Interviewer: A loop leucine stands out at this site, tucked against neighbouring helices of the starting minibinder. It belongs to our target, immunity protein 50 of a polymorphic toxin system from Microbacterium.

The target sequence is MRPFGPRSYVVSLEVPFGFGDDVELDHDPASLRHGLKPFLRIDLTLYELPIPDFTTTYGIYFATPPLAEQLRPLRGLREREFSLSFDPQMQELGAFEGKQLPELVCFDVTGTFGVDDFSHVEGEADLLVSQRAAAALRRFDLGQLGTIRRFRRAR

The starting binder is GLEELIRRVAKDEEELKKLRELAEEIENDDSPKGKLLYIKLFQHLNYYGKNSKEIIEKFEEEVERRRREREEEE

A model of the two together, with the target as the first chain:
């Protein structure tokens, strides 16, 4: 007997970013009703180092270059341009002394559940991933707050 | 704010109490690390609130670690 559908997973990630001064959000009421913050311009600050290999803020995702190479063949991600700087308060306190901004690849999620490797839980910011995407992510550091859990439909 | 979000996310009185205790301790930490924990807690509750038990457990660990750091700084 074939099982019904492949397994899917819900991913929760650390959020080491704040908004930069030049961040720009689309305030279209229709966009806001989906529970995600649609970025017109992605300009972020970093609160800490080191950070996990896969991180997020408001429905966009950041991968280190080795992880990004593993994700690019998968479906449901689109690369975005972004800018990043150190958080001024954390920098003043010496949190980044002798360190440089990390090289990261930024992704939007464009996929459809059941079709693509990356999508959102219906109406929520939670990231849904395919089994092969989960397997790829498990090989990387997701940090202490990062989790990958089986997706279960609400009854 | 954070209290409003806590009320939406908590599944029962035990979670409500724990989340309020976490929020209070984090809000009393005026350091940049305290601000980071506040932002992390807010975003996790806002976007991952269905997993409230897991959030509570993980942030209890983070707050305890931060408490020890503050004691050593004093």
């Amino acid at each position: 007997m074939r099982p019904f559908g492949p397994r899917s997973y819900v991913v929760s990630l650390e959020v080491p970013f704040g908004f930069g001064d030049d961040v720009e959000l689309d305030h279209d009421p229709a966009s806001l009703r989906h529970g995600l913050k649609p970025f017109l311009r992605i300009d972020l600050t970093l609160y800490e180092l080191p950070i996990p290999d896969f991180t997020t803020t408001y429905g966009i995702y950041f991968a280190t270059p080795p992880l990004a190479e593993q994700l690019r063949p998968l479906r449901g991600l689109r690369e975005r341009e972004f800018s990043l700087s150190f958080d001024p308060q954390m920098q003043e306190l010496g949190a980044f002394e002798g360190k440089q901004l990390p090289e990261l690849v930024c992704f939007d999620v464009t996929g459809t559940f059941g079709v693509d490797d990356f999508s959102h839980v219906e109406g929520e910011a939670d990231l849904l991933v395919s089994q092969r995407a989960a397997a790829a992510l498990r090989r990387f550091d997701l940090g202490q707050l990062g989790t990958i859990r089986r997706f279960r439909r609400a009854r | 704010g954070l209290e409003e979000l806590i009320r939406r996310v908590a599944k029962d009185e035990e979670e409500l109490k724990k989340l309020r205790e976490l929020a209070e301790e984090i809000e009393n930490d005026d350091s940049p690390k305290g601000k980071l924990l506040y932002i992390k807690l807010f975003q996790h509750l806002n976007y991952y609130g269905k997993n409230s038990k897991e959030i509570i457990e993980k942030f209890e660990e983070e707050v305890e670690r931060r408490r020890r750091e503050r004691e050593e700084e004093e």

What kind of evidence do we have?

Designer: Every structure is modelled, and every verdict on binding is a prediction from that model, with nothing measured. Each round is compared with the template, the best design so far.

Interviewer: What happens with p.Phe59Ile and p.Glu62Ala, in the binder's helix 4?

Designer: The pair is predicted to be tolerated, scoring about level, so the template stays. Ile59 only grazes target Leu145, where phenylalanine packs, while Ala62 settles against target Gln144. Binder Leu41 also reaches that leucine, so gains may offset losses.

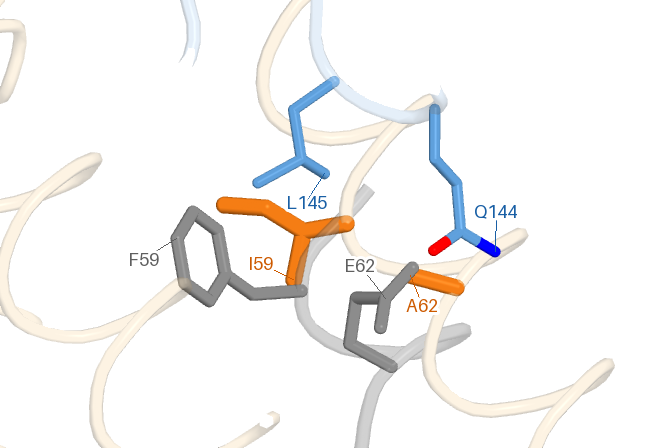
Mutations p.Phe59Ile and p.Glu62Ala near target Gln144 and Leu145, with old side chains gray, new ones orange and target residues blue. The close-ups each come from a single predicted structure, whose polar contacts are dashed; the text counts only contacts that most of the models share.

Interviewer: And p.Lys33Tyr with p.Tyr47Arg, in helix 3?

Designer: That scores below the template. Binder Tyr47 normally rests on target Tyr58 and Ala125, while Lys33 just brushes target Met90. The variant cannot be placed reliably, so it is only an inference that this largely nonpolar patch disfavors a charge.

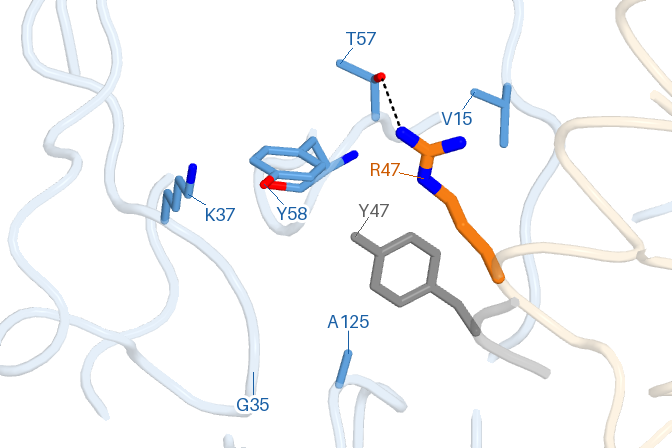
Mutation p.Tyr47Arg beside target Val15, Tyr58 and Ala125.

Interviewer: What about p.Lys50Asn in the binder's loop, with p.Glu54Arg in helix 4?

Designer: Predicted binding is about unchanged, and neither is kept. Salt bridges to target Glu124 and Arg149 disappear, and the new arginine sits near the latter's like charge. Perhaps these charge pairs contribute little, or new contacts elsewhere compensate.

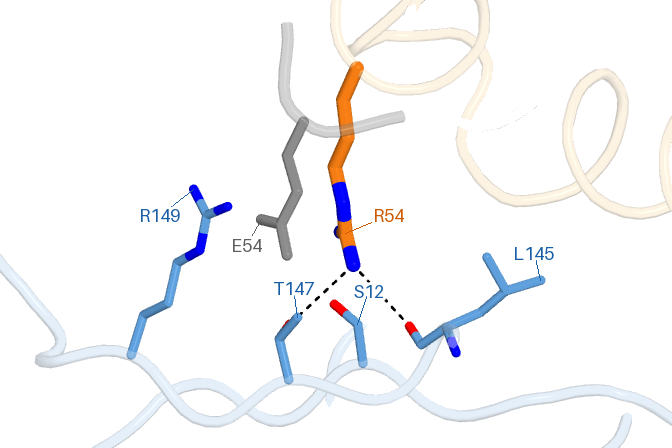
Mutation p.Glu54Arg near target Thr147 and Arg149.

Interviewer: How do p.Leu36Asn and p.Tyr48Ala fare in helix 3?

Designer: Together they are predicted to be damaging. In the template, Leu36 lies against target Tyr47 and Glu48, and Tyr48 against target Ser12 and Asp126. Lost packing is a plausible cause, but the variant's pose is uncertain and either mutation could be responsible.

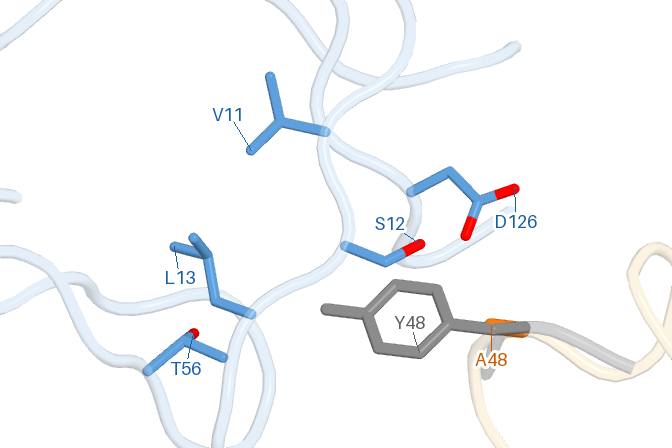
Mutation p.Tyr48Ala, laid onto the earlier design's pose, near target Ser12, Leu13 and Asp126.

Interviewer: And p.Lys35Ser, in the same helix?

Designer: It scores about level with the template and is not adopted. The lysine only skims target Gln89 and serine finds no lasting partner, so there seems little to lose.

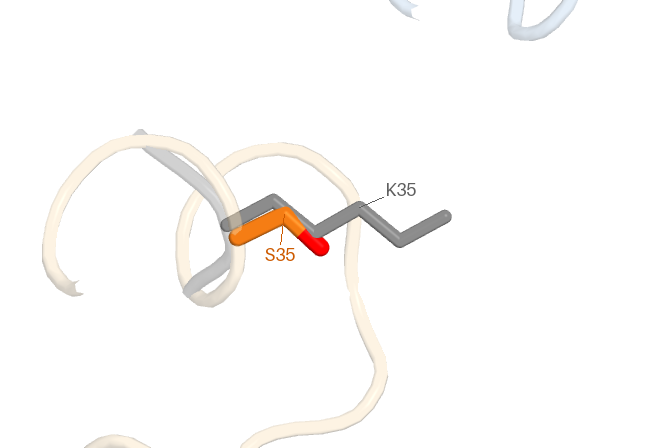
Mutation p.Lys35Ser, with the old binder laid onto the new pose.

Interviewer: What does p.Asn46Ala with p.Tyr47Met do?

Designer: This variant is expected to be a stronger binder and becomes the template. Met47 keeps the tyrosine's contact with target Tyr58 and trades target Ala125 for Val15 and Thr57. Ala46 lightly meets target His34, Gly35 and Tyr58, where asparagine has no stable contact. Flexible, nonpolar methionine may fit this patch better, though the mutations share the credit.

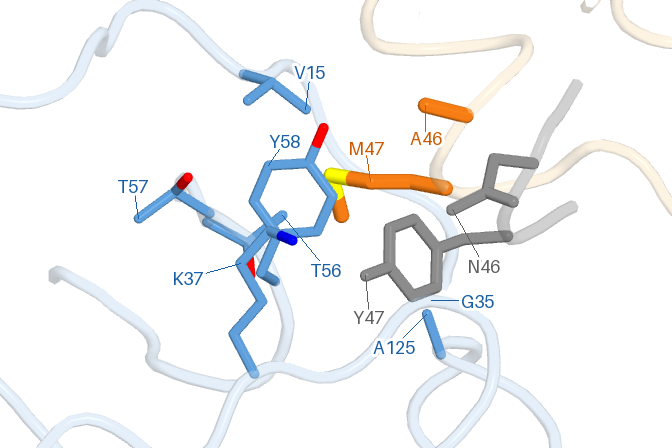
Mutations p.Tyr47Met and p.Asn46Ala near target Val15, Gly35, Thr57 and Tyr58.

Interviewer: How about p.Ile39Leu, also in helix 3?

Designer: It scores below the new template. Both side chains meet target Tyr47, but binder Met47 loses its contact with target Val15. Moving the side chain's branch may shift how the helix sits.

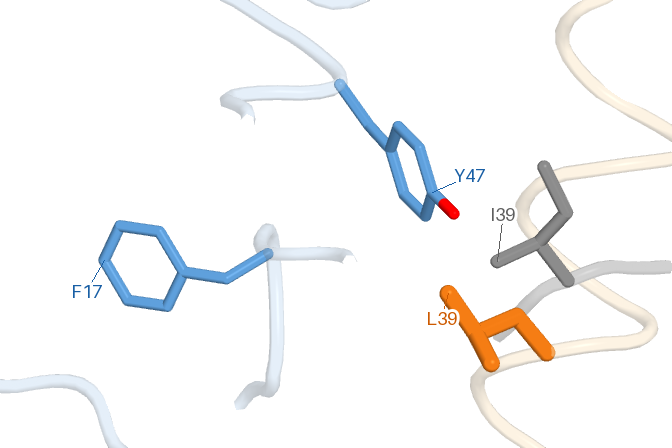
Mutation p.Ile39Leu beside target Phe17 and Tyr47.

Interviewer: And p.Leu36Asn on its own?

Designer: The result is expected to be a weaker binder. Asparagine retains the packing against target Glu48 and even adds a hydrogen bond to it. That bond may not repay the cost of drawing a polar amide out of water.

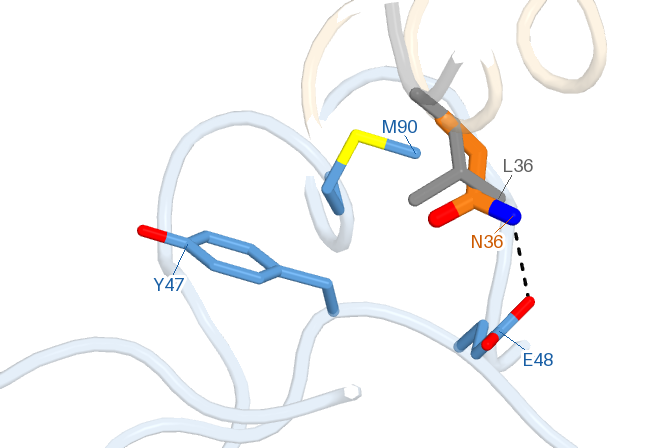
Mutation p.Leu36Asn near target Tyr47, Glu48 and Met90.

Interviewer: What comes of p.Tyr48Phe?

Designer: It is predicted to be severely damaging. Binder Tyr48 packs against target Ser12 and Asp126 and hydrogen bonds to the backbone of target Leu13. Phenylalanine lacks only the hydroxyl, yet gives no dependable pose, which suggests that this bond is an anchor.

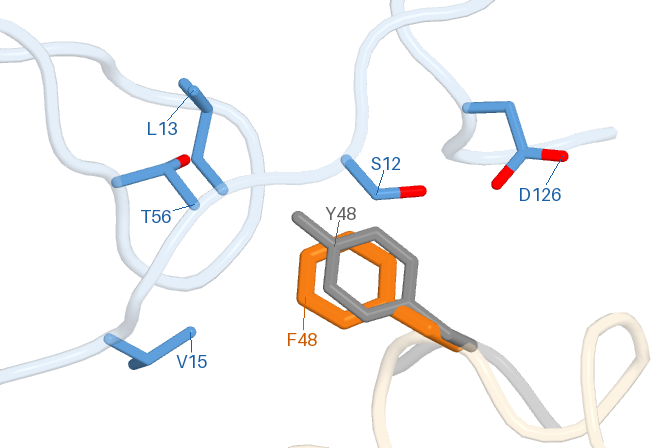
Mutation p.Tyr48Phe beside target Ser12, Leu13 and Asp126.

Interviewer: And p.Met47Ile together with p.Tyr48Thr?

Designer: They score far below the template. The model cannot settle on a placement, so the new contacts are unknown. Threonine is probably too short to reach target Leu13, and isoleucine may not reproduce methionine's fit on target Val15, Thr57 and Tyr58.

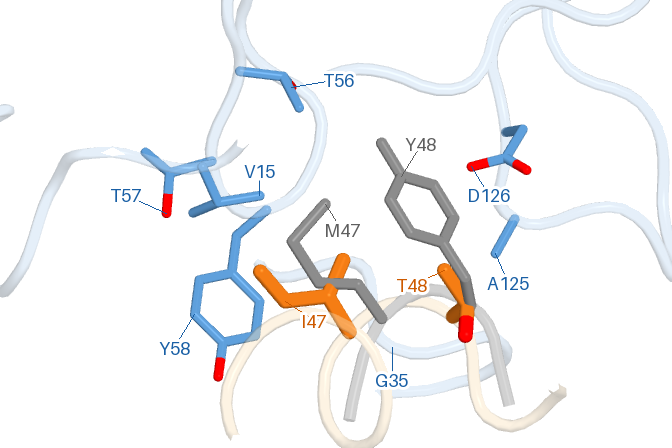
Mutations p.Met47Ile and p.Tyr48Thr near target Val15, Thr57, Tyr58 and Asp126.

Interviewer: What about p.Arg8Met in helix 1, with p.Glu62Asn?

Designer: A weaker binder is expected. Neither residue at position 8 holds a target contact, while Asn62 only grazes target Gln144 and Leu145, where the template's glutamate packs against the leucine. Binder Met47, Tyr48 and Asn51 lose contacts too, so the effect may spread along the interface.

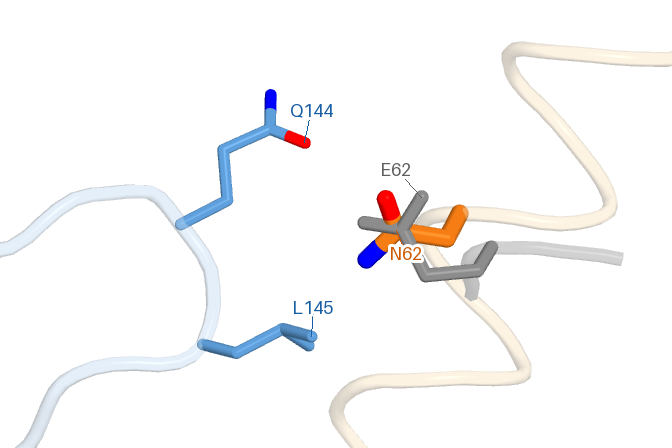
Mutation p.Glu62Asn beside target Gln144 and Leu145.

Interviewer: How do p.Lys40Gln in helix 3 and p.Arg65Leu in helix 4 do?

Designer: The combination is predicted to be highly damaging. It gives up Lys40's salt bridge to target Glu48 and Arg65's hydrogen bond to target Gln144, and no trustworthy pose emerges. Either loss could matter, and this round cannot separate them.

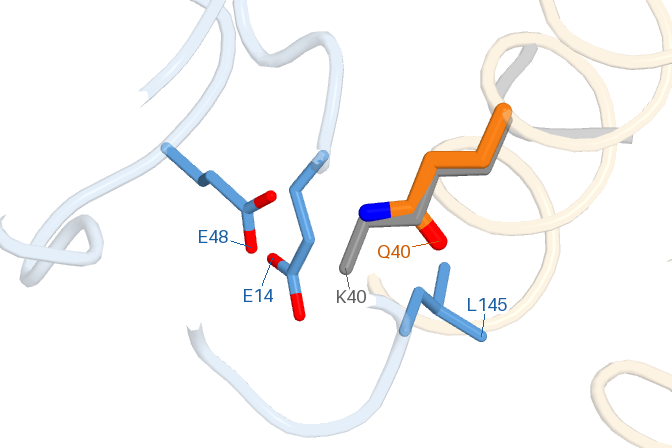
Mutation p.Lys40Gln, laid onto the earlier design's pose, near target Glu14, Glu48 and Leu145.

Interviewer: And p.Pro32Ile, early in helix 3?

Designer: That is predicted to be advantageous, and it joins the template. Isoleucine rests on target Leu93 as proline does, but now binder Lys35 also meets that leucine, and binder Leu36 reaches target Met90. This end of the helix may sit more snugly on those nonpolar side chains.

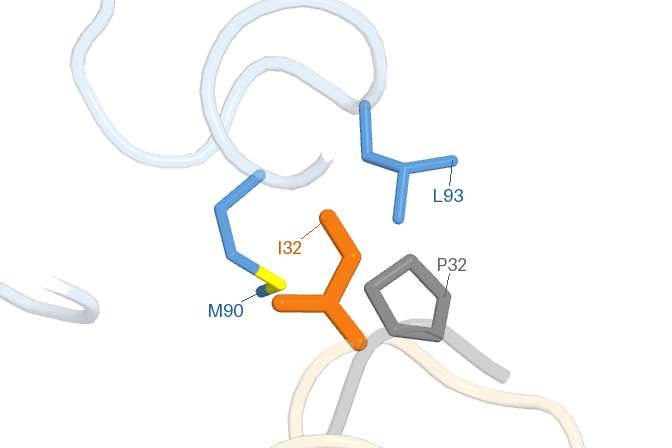
Mutation p.Pro32Ile beside target Met90 and Leu93.

Interviewer: What happens with p.Lys50Glu and p.Lys58Ala?

Designer: This variant is expected to be a much weaker binder. Position 50 loses its contact with target His34 and its salt bridge to target Glu124, which glutamate might repel. In helix 4, Lys58 lies along target Leu145 and Thr147 and hydrogen bonds to the leucine's backbone, whereas alanine hardly reaches it. Both losses may contribute.

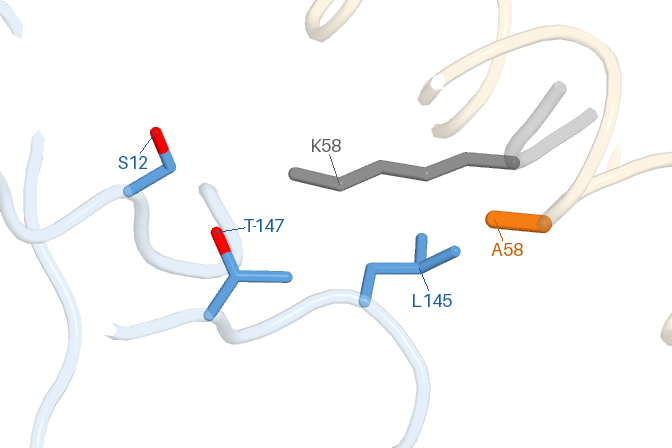
Mutation p.Lys58Ala near target Ser12, Leu145 and Thr147.

Interviewer: And p.Tyr48Arg?

Designer: It scores far below the template. Arginine touches and hydrogen bonds to target Ser12, but forfeits the backbone bond to target Leu13 and the packing on target Ala125 and Asp126. A different hydrogen bond apparently cannot replace tyrosine's ring and well-placed hydroxyl.

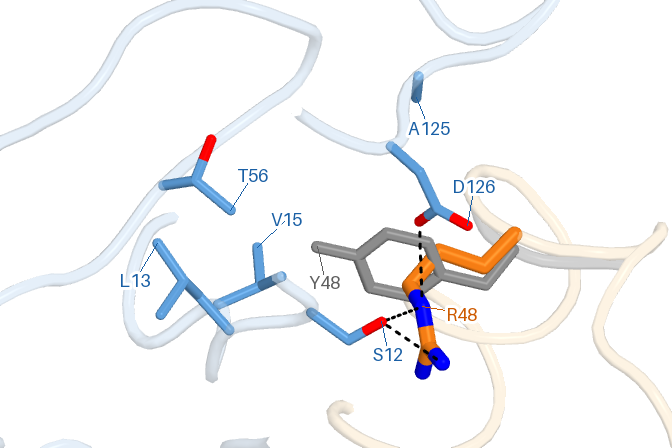
Mutation p.Tyr48Arg near target Ser12, Leu13, Ala125 and Asp126.

Interviewer: What about p.Gln43Trp in helix 3, with p.Glu62Leu?

Designer: The pair scores above the template, and both are carried forward. Tryptophan gives up glutamine's hydrogen bonds to target Tyr58 and the Phe17 backbone, and spreads across target Val15, Tyr47 and Tyr58. Leu62 keeps the contact with target Leu145 and adds Gln144. Burying more nonpolar surface plausibly outweighs the lost bonds, though each mutation's share is unknown.

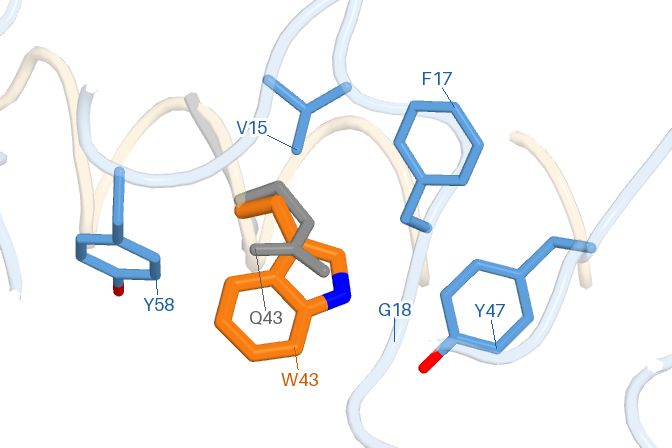
Mutation p.Gln43Trp among target Val15, Phe17, Tyr47 and Tyr58.

Interviewer: How do p.Met47Lys and p.Lys50Tyr fare?

Designer: They are predicted to be very damaging. The template has Met47 on target Val15, Thr57 and Tyr58, and Lys50 against target Glu124, while the variant's placement is unresolved. As with the earlier arginine, a charge at binder position 47 is suspect, but neither round isolates it.

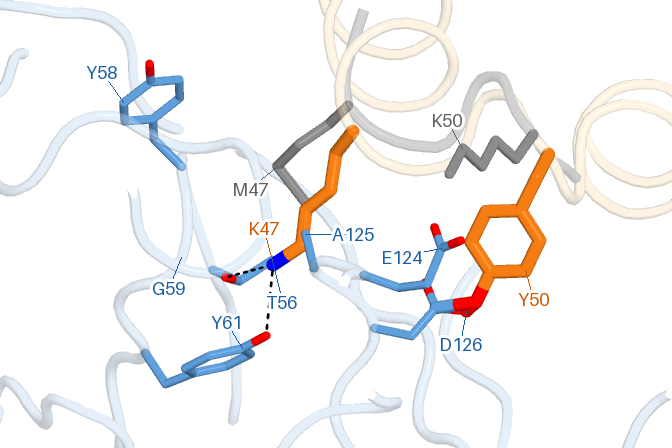
Mutations p.Met47Lys and p.Lys50Tyr near target Tyr58, Glu124 and Ala125.

Interviewer: And the reversions p.Ile32Pro and p.Trp43Gln?

Designer: They are expected to give a weaker binder, so the template stands. Glutamine regains its backbone bond to target Phe17 but lacks tryptophan's packing on target Tyr47 and Tyr58. Proline still meets target Leu93, yet binder Leu36 loses target Met90. This again points to the value of nonpolar packing, without singling out the tryptophan.

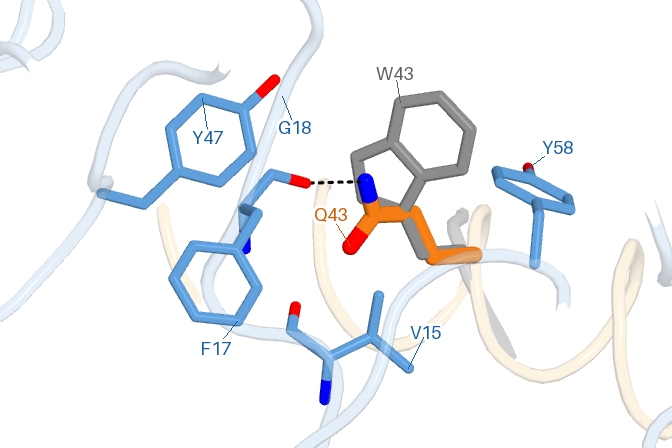
Mutation p.Trp43Gln among target Val15, Phe17, Tyr47 and Tyr58.

Interviewer: What does p.Leu36Val do?

Designer: It is predicted to be advantageous and is kept. Valine stays against target Tyr47 and Glu48 but lets go of target Met90, which binder Lys35 and Ile39 now touch. Binder Lys40 also gains target Tyr47. A smaller side chain that, unlike asparagine, remains nonpolar may let its neighbours close in.

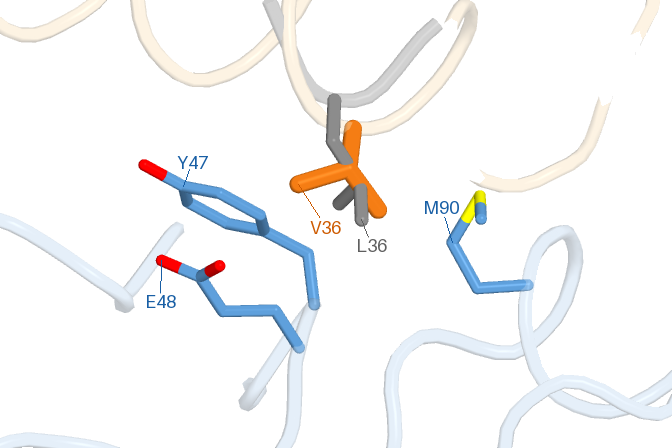
Mutation p.Leu36Val beside target Tyr47, Glu48 and Met90.

Interviewer: Where does that leave the design?

Designer: That variant is the overall best, with a confidently modelled interface, and is expected to be a far stronger binder than the start. It carries p.Pro32Ile, p.Leu36Val, p.Gln43Trp, p.Asn46Ala, p.Tyr47Met and p.Glu62Leu.

Its sequence is GLEELIRRVAKDEEELKKLRELAEEIENDDSIKGKVLYIKLFWHLAMYGKNSKEIIEKFEELVERRRREREEEE

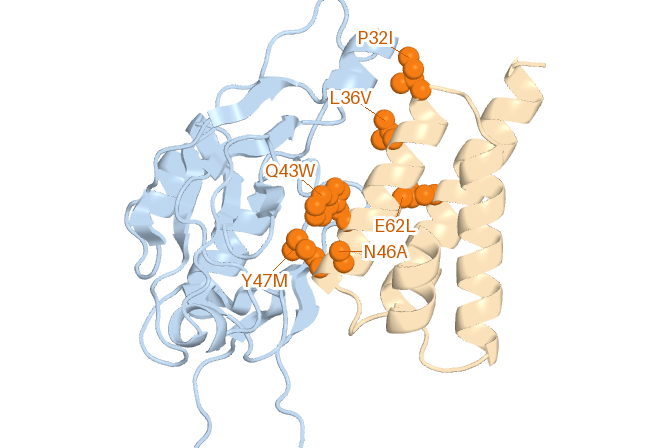
The whole final complex, with the target pale blue, the binder pale orange and side chains that differ from the start as orange spheres.

Interviewer: So what does this target want from a binder?

Designer: The predictions favor a largely nonpolar face on helix 3. It places Ile32 on target Leu93, a compact Val36 and Ile39 on target Tyr47, and a broad Trp43 and flexible Met47 over target Val15 and Tyr58. The clearest preference is for binder Tyr48, with its hydrogen bond to the backbone of target Leu13.

Around that face, on evidence from paired mutations, they favor binder Lys40 by target Glu14 and Glu48, Lys58 bonding to the backbone of target Leu145, and nonpolar Leu62 packed against that same leucine.

They disfavor replacing binder Tyr48, even with phenylalanine, and putting asparagine at 36 or leucine at 39. Less certainly, they argue against a positive charge at binder position 47 and against removing the lysines at 40 and 58.